# Side-chain edits in a minibinder against an anti-sigma factor antagonist

The binder covered a largely helical surface of a bacterial anti-sigma factor antagonist, where hydrophobic side chains lay among serines and charged residues, with loops along the edge. The 87-residue minibinder met this surface mainly through its helices 1 and 5.

Target sequence: MEFKATTDQNATIITITGRLDAVTAPEYEKKIRELIDGGNLHFVVDFEQLDYISSAGLRGLLVTAKLLKAKKGQLRFANVTGTVKEVFDISGFNSIFQMDSSLAASLAALS

Starting binder sequence: SDEDPDESPEDRAFFRKANKRVAKFNAKRIRRLLKTLSPEGAREVLEQGPEVRALYEAVMADPDKALAKMTIEQLDLLLGVIEEFSQ

Predicted structure:
């Protein structure tokens, strides 16, 4: 898993490459928590390069969402497609999280 | 304990239901991918370490029994490996 963070205005864009599963979810949680502790509160997680997400990955996303909600931050998910979208749909994640068709749409919604 | 102090009862109930749905989906996907897994792909799966090997061998011996007994973590692990080498 690769985890990259960039800033666009007041939004933090996280790009996750590869797999988000039981092996990699702890790294995701650690890195985003460090960014939140550093004062970032408005996030878009871009899944364009994500190949796979497991139930452990979904749990990591929920943990992150709860942390940001407690700090009155925002969390949006962009470019959820393919098998990742199927997992989101059958798990019900699409009914509780803000998902956008593109990164640009997510950034516009945060501004 | 296993409880996250920030996790609400509603969140726990949601994730419990989500886990059941994802486990059922992953088990069905494992069965589907195994039908198209080549001998070369099967060899690659068997080389991913002793845990993956044990899970794969259990499914090949009796898929209905093995998949029903696997934890969601075991299903996720096996699915991810099979998916990598089935294409």
């Amino acid at each position: 898993m690769e985890f990259k963070a960039t800033t666009d205005q007041n939004a933090t864009i996280i790009t996750i490459t590869g797999r988000l599963d039981a092996v990699t979810a702890p790294e995701y949680e650690k890195k985003i928590r460090e960014l939140i502790d550093g004062g970032n509160l408005h996030f878009v997680v871009d899944f364009e390069q994500l190949d796979y997400i497991s139930s452990a990955g979904l749990r990591g996303l929920l943990v992150t969402a709860k942390l940001l909600k407690a700090k009155k931050g925002q969390l949006r998910f962009a470019n959820v497609t393919g098998t990742v979208k199927e997992v989101f749909d059958i798990s019900g994640f699409n009914s509780i999280f803000q998902m956008d068709s593109s990164l640009a749409a997510s950034l516009a919604a945060l501004s | 304990s296993d409880e996250d102090p920030d996790e609400s009862p509603e969140d726990r109930a949601f994730f419990r239901k989500a886990n059941k749905r994802v486990a059922k989906f992953n088990a069905k996907r494992i069965r589907r991918l195994l039908k198209t897994l080549s001998p070369e792909g099967a060899r690659e799966v068997l080389e991913q370490g002793p845990e993956v090997r044990a899970l794969y061998e259990a499914v090949m011996a009796d898929p209905d029994k093995a998949l029903a007994k696997m934890t969601i973590e075991q299903l996720d692990l096996l699915l991810g490996v099979i998916e990598e080498f089935s294409q």

All structures and binding outcomes were computed predictions, and none was measured. Each round edited the binder and was compared with the baseline, the best design up to that point.

## Round 1

Asp76, which lay in helix 5 against target Ser54, was changed to Met. Predicted affinity decreased relative to the baseline. The variant could not be placed reliably on the target, so its contacts offered no explanation.

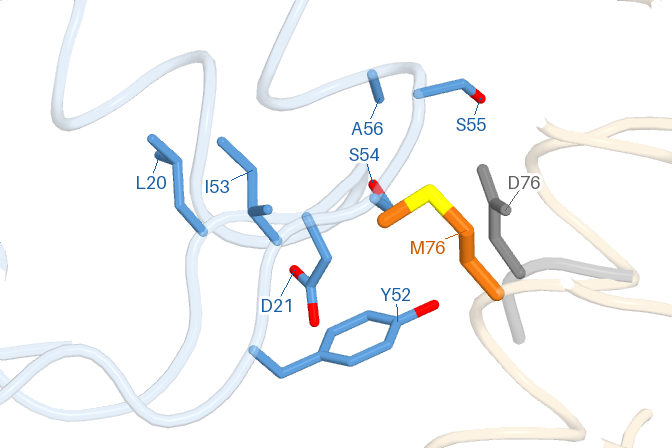
Asp76 to Met, overlaid on the earlier pose near target Tyr52, Ser54 and Ser55, with the old side chain gray, the new one orange and target residues blue. In every panel, a dashed line is a polar contact in that particular model; only those that persist from model to model count as bonds in the text.

## Round 2

Glu7 to Pro, Ala18 to Asn and Asn19 to His were combined. Loop residue Glu7 had grazed target Arg59 and Lys66; in helix 1, Ala18 had rested on target Ser91 and Asn19 had brushed Ser55. If tested, this variant would be expected to trail the baseline. No dependable pose emerged, and no single edit could be blamed.

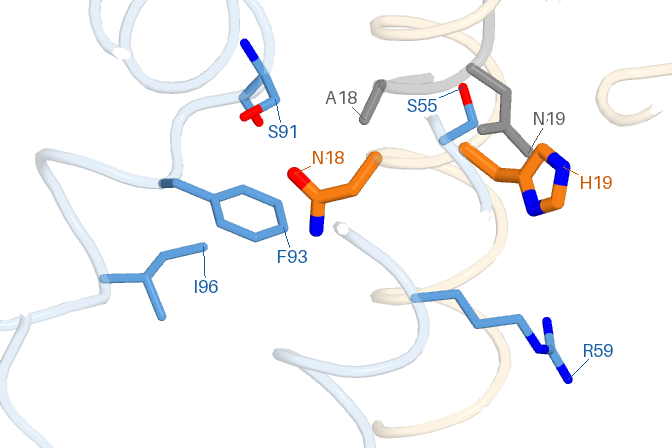
Ala18 to Asn and Asn19 to His, near target Ser55, Arg59 and Ser91.

## Round 3

Glu7, at the fringe of target Arg59 and Lys66, was changed to Leu. This gave a predicted affinity gain and was carried forward. Leu7 lightly touched target Leu62, Val63 and Lys66, suggesting that a nonpolar side chain suited this patch despite the nearby positive charges.

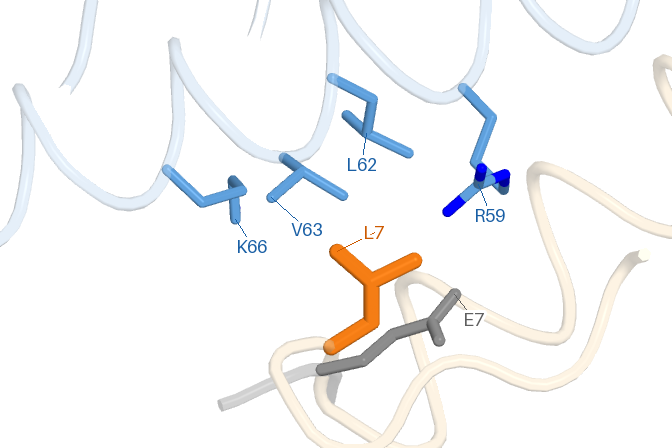
Glu7 to Leu, near target Arg59, Leu62, Val63 and Lys66.

## Round 4

Glu3, a loop residue without lasting target contact, was changed to Asn. The edit made for an essentially unchanged binder in the prediction and was not kept. Asn3 also stayed clear of the target.

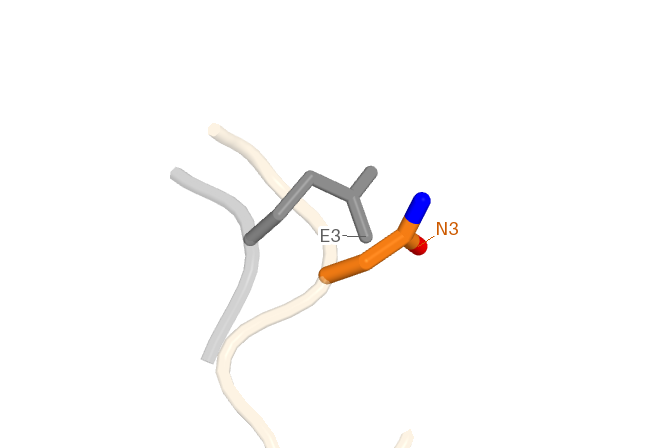
Glu3 to Asn, with no target residue near enough to draw.

## Round 5

Phe15, which lay in helix 1 against target Leu58 and Arg59, was changed to Asp. Modelled binding was about flat, and the baseline stood. Asp15 retained only Arg59, while binder Asp4 reached target Val63 and approached the like-charged target Glu29. Attraction to Arg59 may have offset the lost hydrophobic contact.

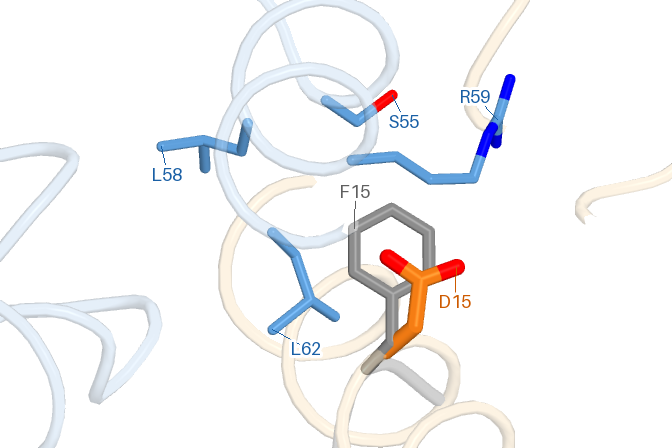
Phe15 to Asp, near target Leu58, Arg59 and Leu62.

## Round 6

Asp76 was changed to Asn. In this baseline it touched target Ser54, made a backbone hydrogen bond to Tyr52, and hydrogen-bonded to the backbone and side chain of Ser55. The edit was predicted to leave a far poorer binder, with no reliable pose. Because Asn nearly matches Asp in size, the carboxylate itself probably mattered.

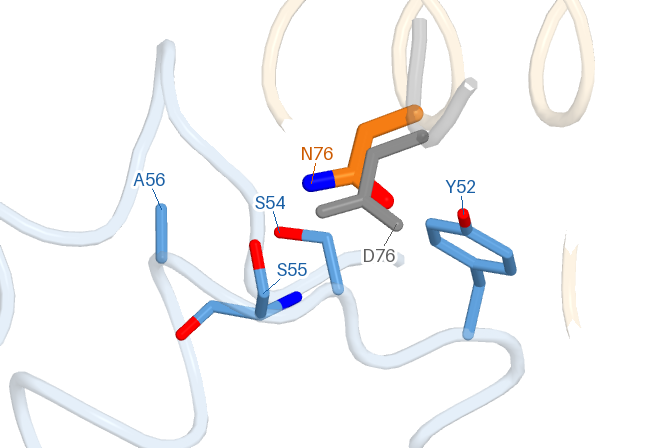
Asp76 to Asn, overlaid on the earlier pose near target Tyr52, Ser54 and Ser55.

## Round 7

Ala18, which rested on target Ser91, was changed to Ser. Predicted affinity roughly matched the baseline, which was retained. Ser18 kept the contact and added a hydrogen bond to the Ser91 backbone, perhaps only repaying the cost of removing its hydroxyl from water.

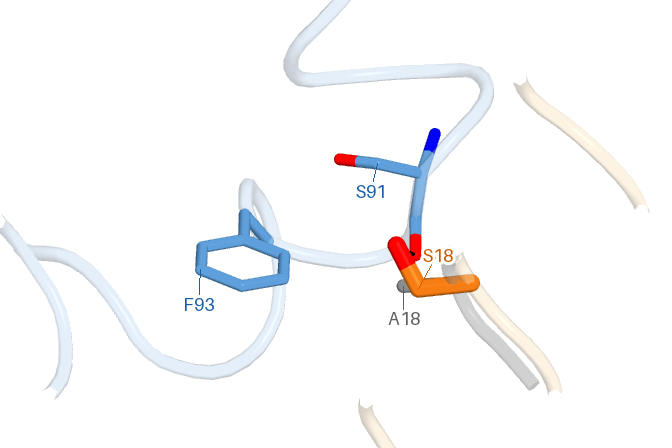
Ala18 to Ser, near target Ser91 and Phe93.

## Round 8

Ala18, again starting against target Ser91, was changed to Ile. In a test, this variant would be expected to fall behind the baseline. Ile18 touched target Ser91 and Phe93, but binder Phe14 lost target Gly92 and Phe93, and binder Arg21 lost target Ile90. The branched side chain probably wedged its neighbors away from the surface.

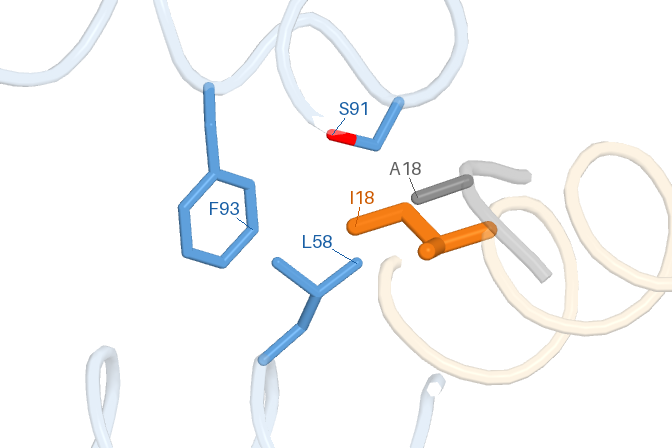
Ala18 to Ile, near target Leu58, Ser91 and Phe93.

## Round 9

Asp76, the partner of target Tyr52, Ser54 and Ser55, was changed to Leu. A large predicted affinity loss followed. No trustworthy pose was obtained, but a nonpolar side chain presumably could not replace the hydrogen bonds to Ser55.

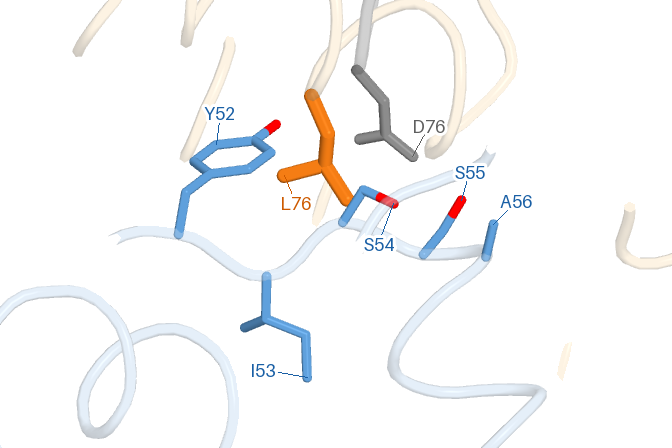
Asp76 to Leu, overlaid on the earlier pose near target Tyr52, Ser54 and Ser55.

## Round 10

Phe14 in helix 1, which covered target Gly92, Phe93 and Ile96, was changed to Ser. This made for a worse predicted binder. Ser14 held no stable contact and likely left the hydrophobic patch exposed, although binder Arg29 gained packing and a hydrogen bond with target Thr83.

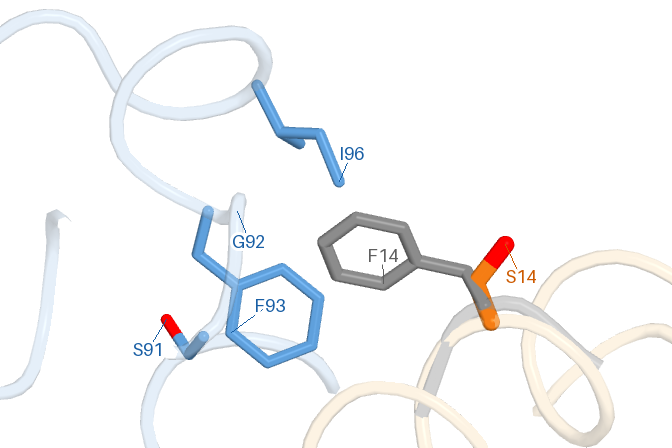
Phe14 to Ser, near target Gly92, Phe93 and Ile96.

## Round 11

Phe25 in helix 1, which lay across target Glu86, Val87 and Ile90, was changed to Lys. Computed binding was sharply down from the baseline, and the pose was uncertain. Any attraction to Glu86 apparently could not replace the ring's cover of Val87 and Ile90.

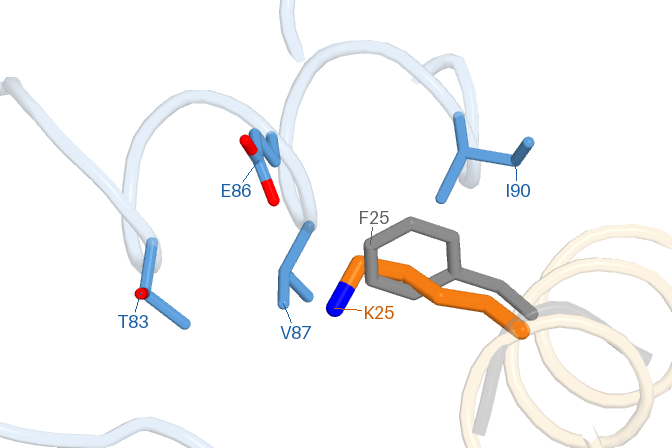
Phe25 to Lys, near target Glu86, Val87 and Ile90.

## Round 12

Glu83 in helix 5, which leaned on target Tyr52, was changed to Ile. The edit was predicted to give a better binder and entered the baseline. Ile83 stayed on Tyr52, and binder Arg29 gained contact with target Thr83. An aliphatic side chain probably suited the aromatic ring better than a carboxylate did.

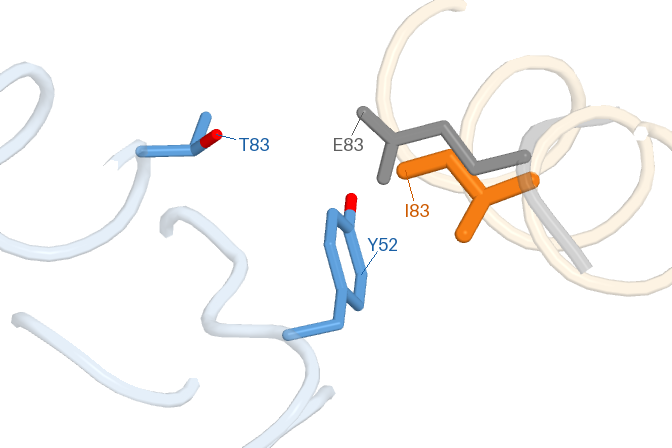
Glu83 to Ile, near target Tyr52 and Thr83.

## Round 13

Leu7, now seated on target Leu62 and Val63, was changed to Tyr. Predicted affinity fell relative to the baseline. Tyr7 kept Val63 but traded Leu62 for Arg59, while binder Phe15 exchanged target Ser55 for Leu62. The larger ring may have fitted the aliphatic patch less well.

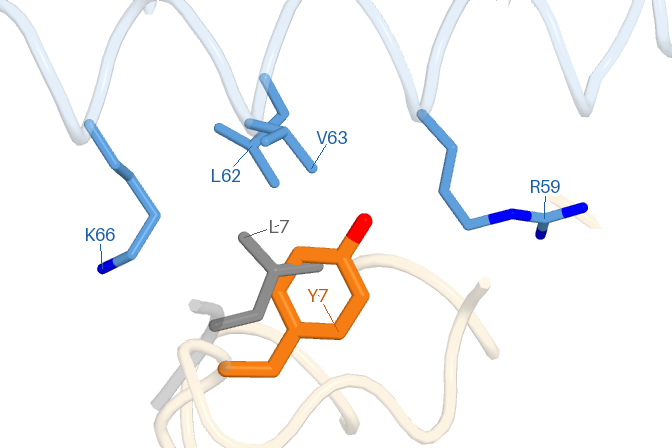
Leu7 to Tyr, near target Arg59, Leu62 and Val63.

## Round 14

Glu3 to Asn, Val22 to Leu and Ile83 to Leu were combined. Glu3 had skimmed target Arg59, Val22 in helix 1 had touched target Ser91, and Ile83 had rested on target Tyr52. If tested, the variant would be expected to surpass the baseline, and all three edits were kept.

Asn3 had no lasting contact, Leu83 remained on Tyr52, and Leu22 bridged target Ser55 and Ser91; binder Arg29 lost its packing against target Thr83. The longer reach of Leu22 was a plausible contributor, but no variant isolated it.

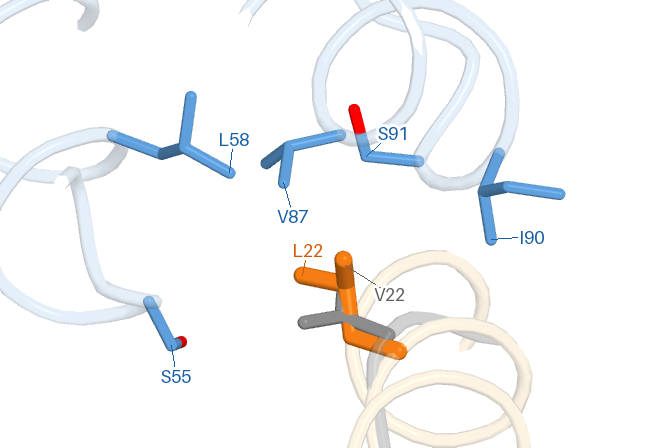
Val22 to Leu, near target Ser55, Leu58 and Ser91.

## Round 15

Gly80 in helix 5, which made a backbone hydrogen bond to target Arg19, was changed to Trp. The result was a predicted affinity loss. Trp80 lay against target Arg19 and Tyr52, but binder Asp76 exchanged its hydrogen bond to the target Ser55 backbone for one to Tyr52. Binder Asp11 and Phe15 left target Lys66 and Ser55, respectively, for Leu62. The bulky ring seemingly shifted the wider interface.

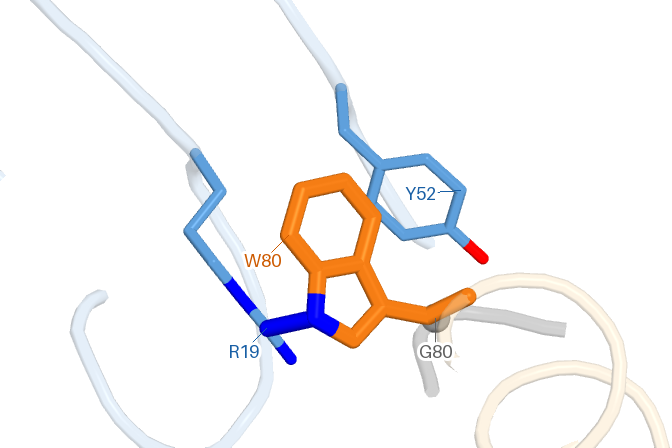
Gly80 to Trp, near target Arg19 and Tyr52.

## Round 16

Ile72 in helix 5, which sat against target Ser55, was changed to Arg. This made for a far worse binder in the prediction. Arg72 only grazed Ser55. Binder Asp76 gained a hydrogen bond to that serine, but binder Asn19 lost one, and binder Asp11 lost target Lys66. A long, charged side chain probably fitted poorly where both helices converged.

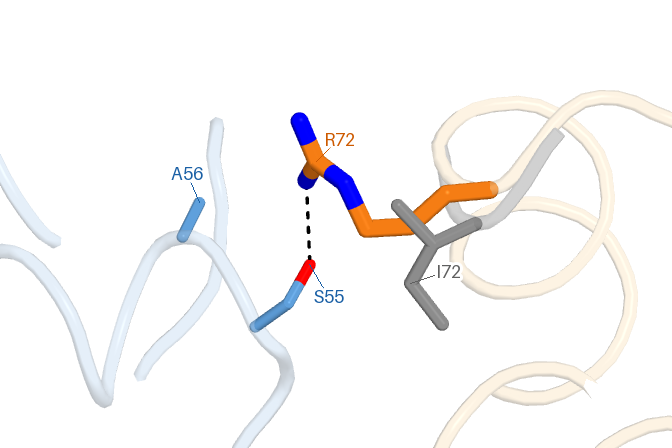
Ile72 to Arg, near target Ser55 and Ala56.

## Round 17

Phe15, by then touching target Ser55, Leu58, Arg59 and Phe93, was changed to Met. Modelled binding was up, and the edit joined the baseline. Met15 kept Arg59 and Phe93, gave up Ser55 and Leu58, and reached Leu62. Its flexible chain may have followed this surface better than a rigid ring.

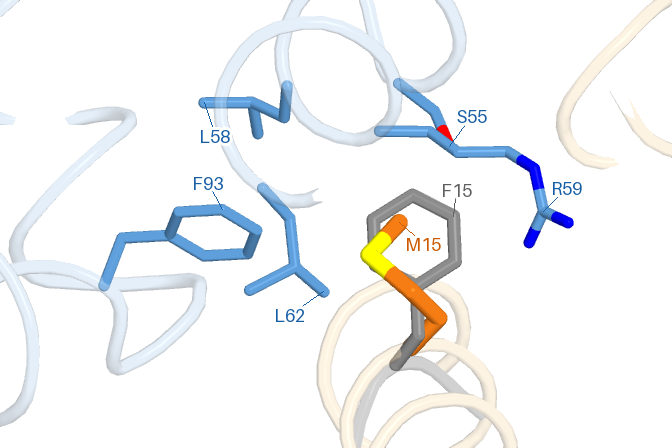
Phe15 to Met, near target Arg59, Leu62 and Phe93.

## Round 18

Asp2 to Glu, Asn3 to Glu and Phe14 to Leu were combined. Neither loop residue had engaged the target, whereas Phe14 had covered target Gly92, Phe93 and Ile96. The edits were predicted to leave binding about unchanged and were not kept. The loop positions remained free, Leu14 retained only Ile96, and binder Asp11 gained target Leu62. Leucine perhaps preserved enough of the hydrophobic cover that serine had lacked.

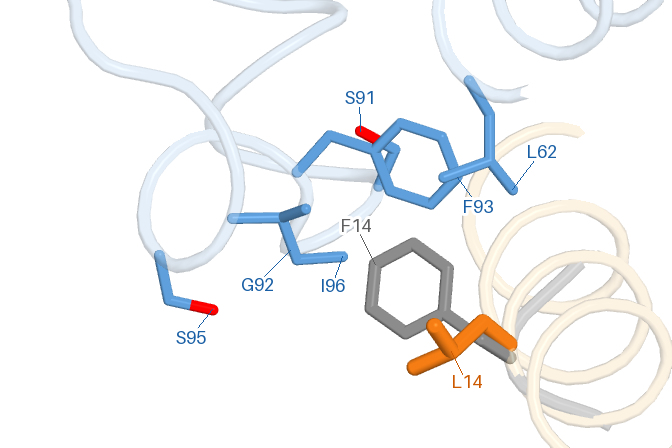
Phe14 to Leu, near target Gly92, Phe93 and Ile96.

## Round 19

Arg29 in helix 1, in glancing contact with target Tyr52, Thr83 and Val87, was changed to Val. Predicted affinity decreased relative to the baseline. Val29 made no persistent contact, suggesting that arginine's reach helped, though such faint contacts explained the loss only partly.

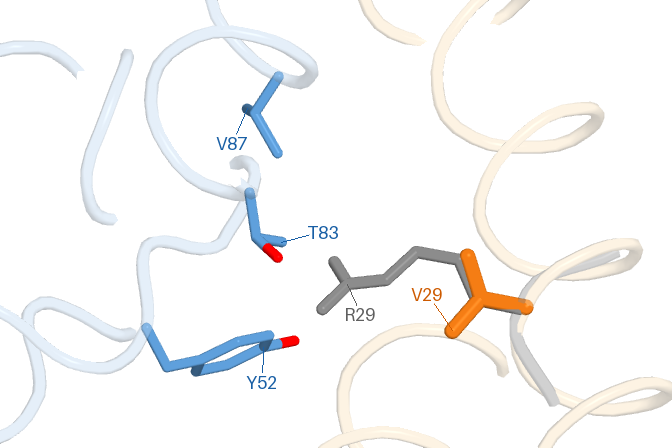
Arg29 to Val, near target Tyr52, Thr83 and Val87.

## The final design

The best design was the baseline set in round 17, carrying Glu3 to Asn, Glu7 to Leu, Phe15 to Met, Val22 to Leu and Glu83 to Leu. It was predicted to bind far better than the start, with a confidently modelled interface.

Final binder sequence: SDNDPDLSPEDRAFMRKANKRLAKFNAKRIRRLLKTLSPEGAREVLEQGPEVRALYEAVMADPDKALAKMTIEQLDLLLGVILEFSQ

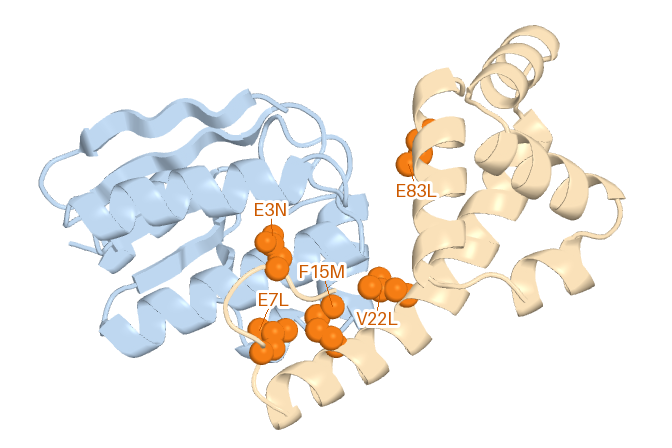
The final complex, with the target pale blue, the binder pale orange and side chains differing from the start as orange spheres.

## What the predictions favored

On binder helix 5, the predictions favored Asp76 against target Ser54 and Ser55, where Met, Asn and Leu all fared worse. They also preferred nonpolar Ile72 beside Ser55, small Gly80 by target Arg19, and an aliphatic residue at position 83, which joined binder Leu79 on target Tyr52.

On binder helix 1, they favored a hydrophobic stripe: Phe or possibly Leu at position 14 by target Ile96, Met15 by target Leu62 and Phe93, Ala or Ser at position 18 over target Ser91, and Phe25 on target Ile90. Binder Leu7 extended this stripe to target Val63, and binder Leu22 spanned target Ser55 and Ser91. Polar contacts flanked it in the final model, where binder Asp11 formed a salt bridge with target Lys66, and binder Asn19 and Arg21 hydrogen-bonded to target Ser55 and the Ile90 backbone, respectively.

The predictions argued most strongly against replacing binder Asp76 or placing a long, positive side chain at position 25 or 72. They also disfavored added bulk at positions 18 and 80, Tyr in place of Leu7, and shortening Phe14 to Ser or Arg29 to Val.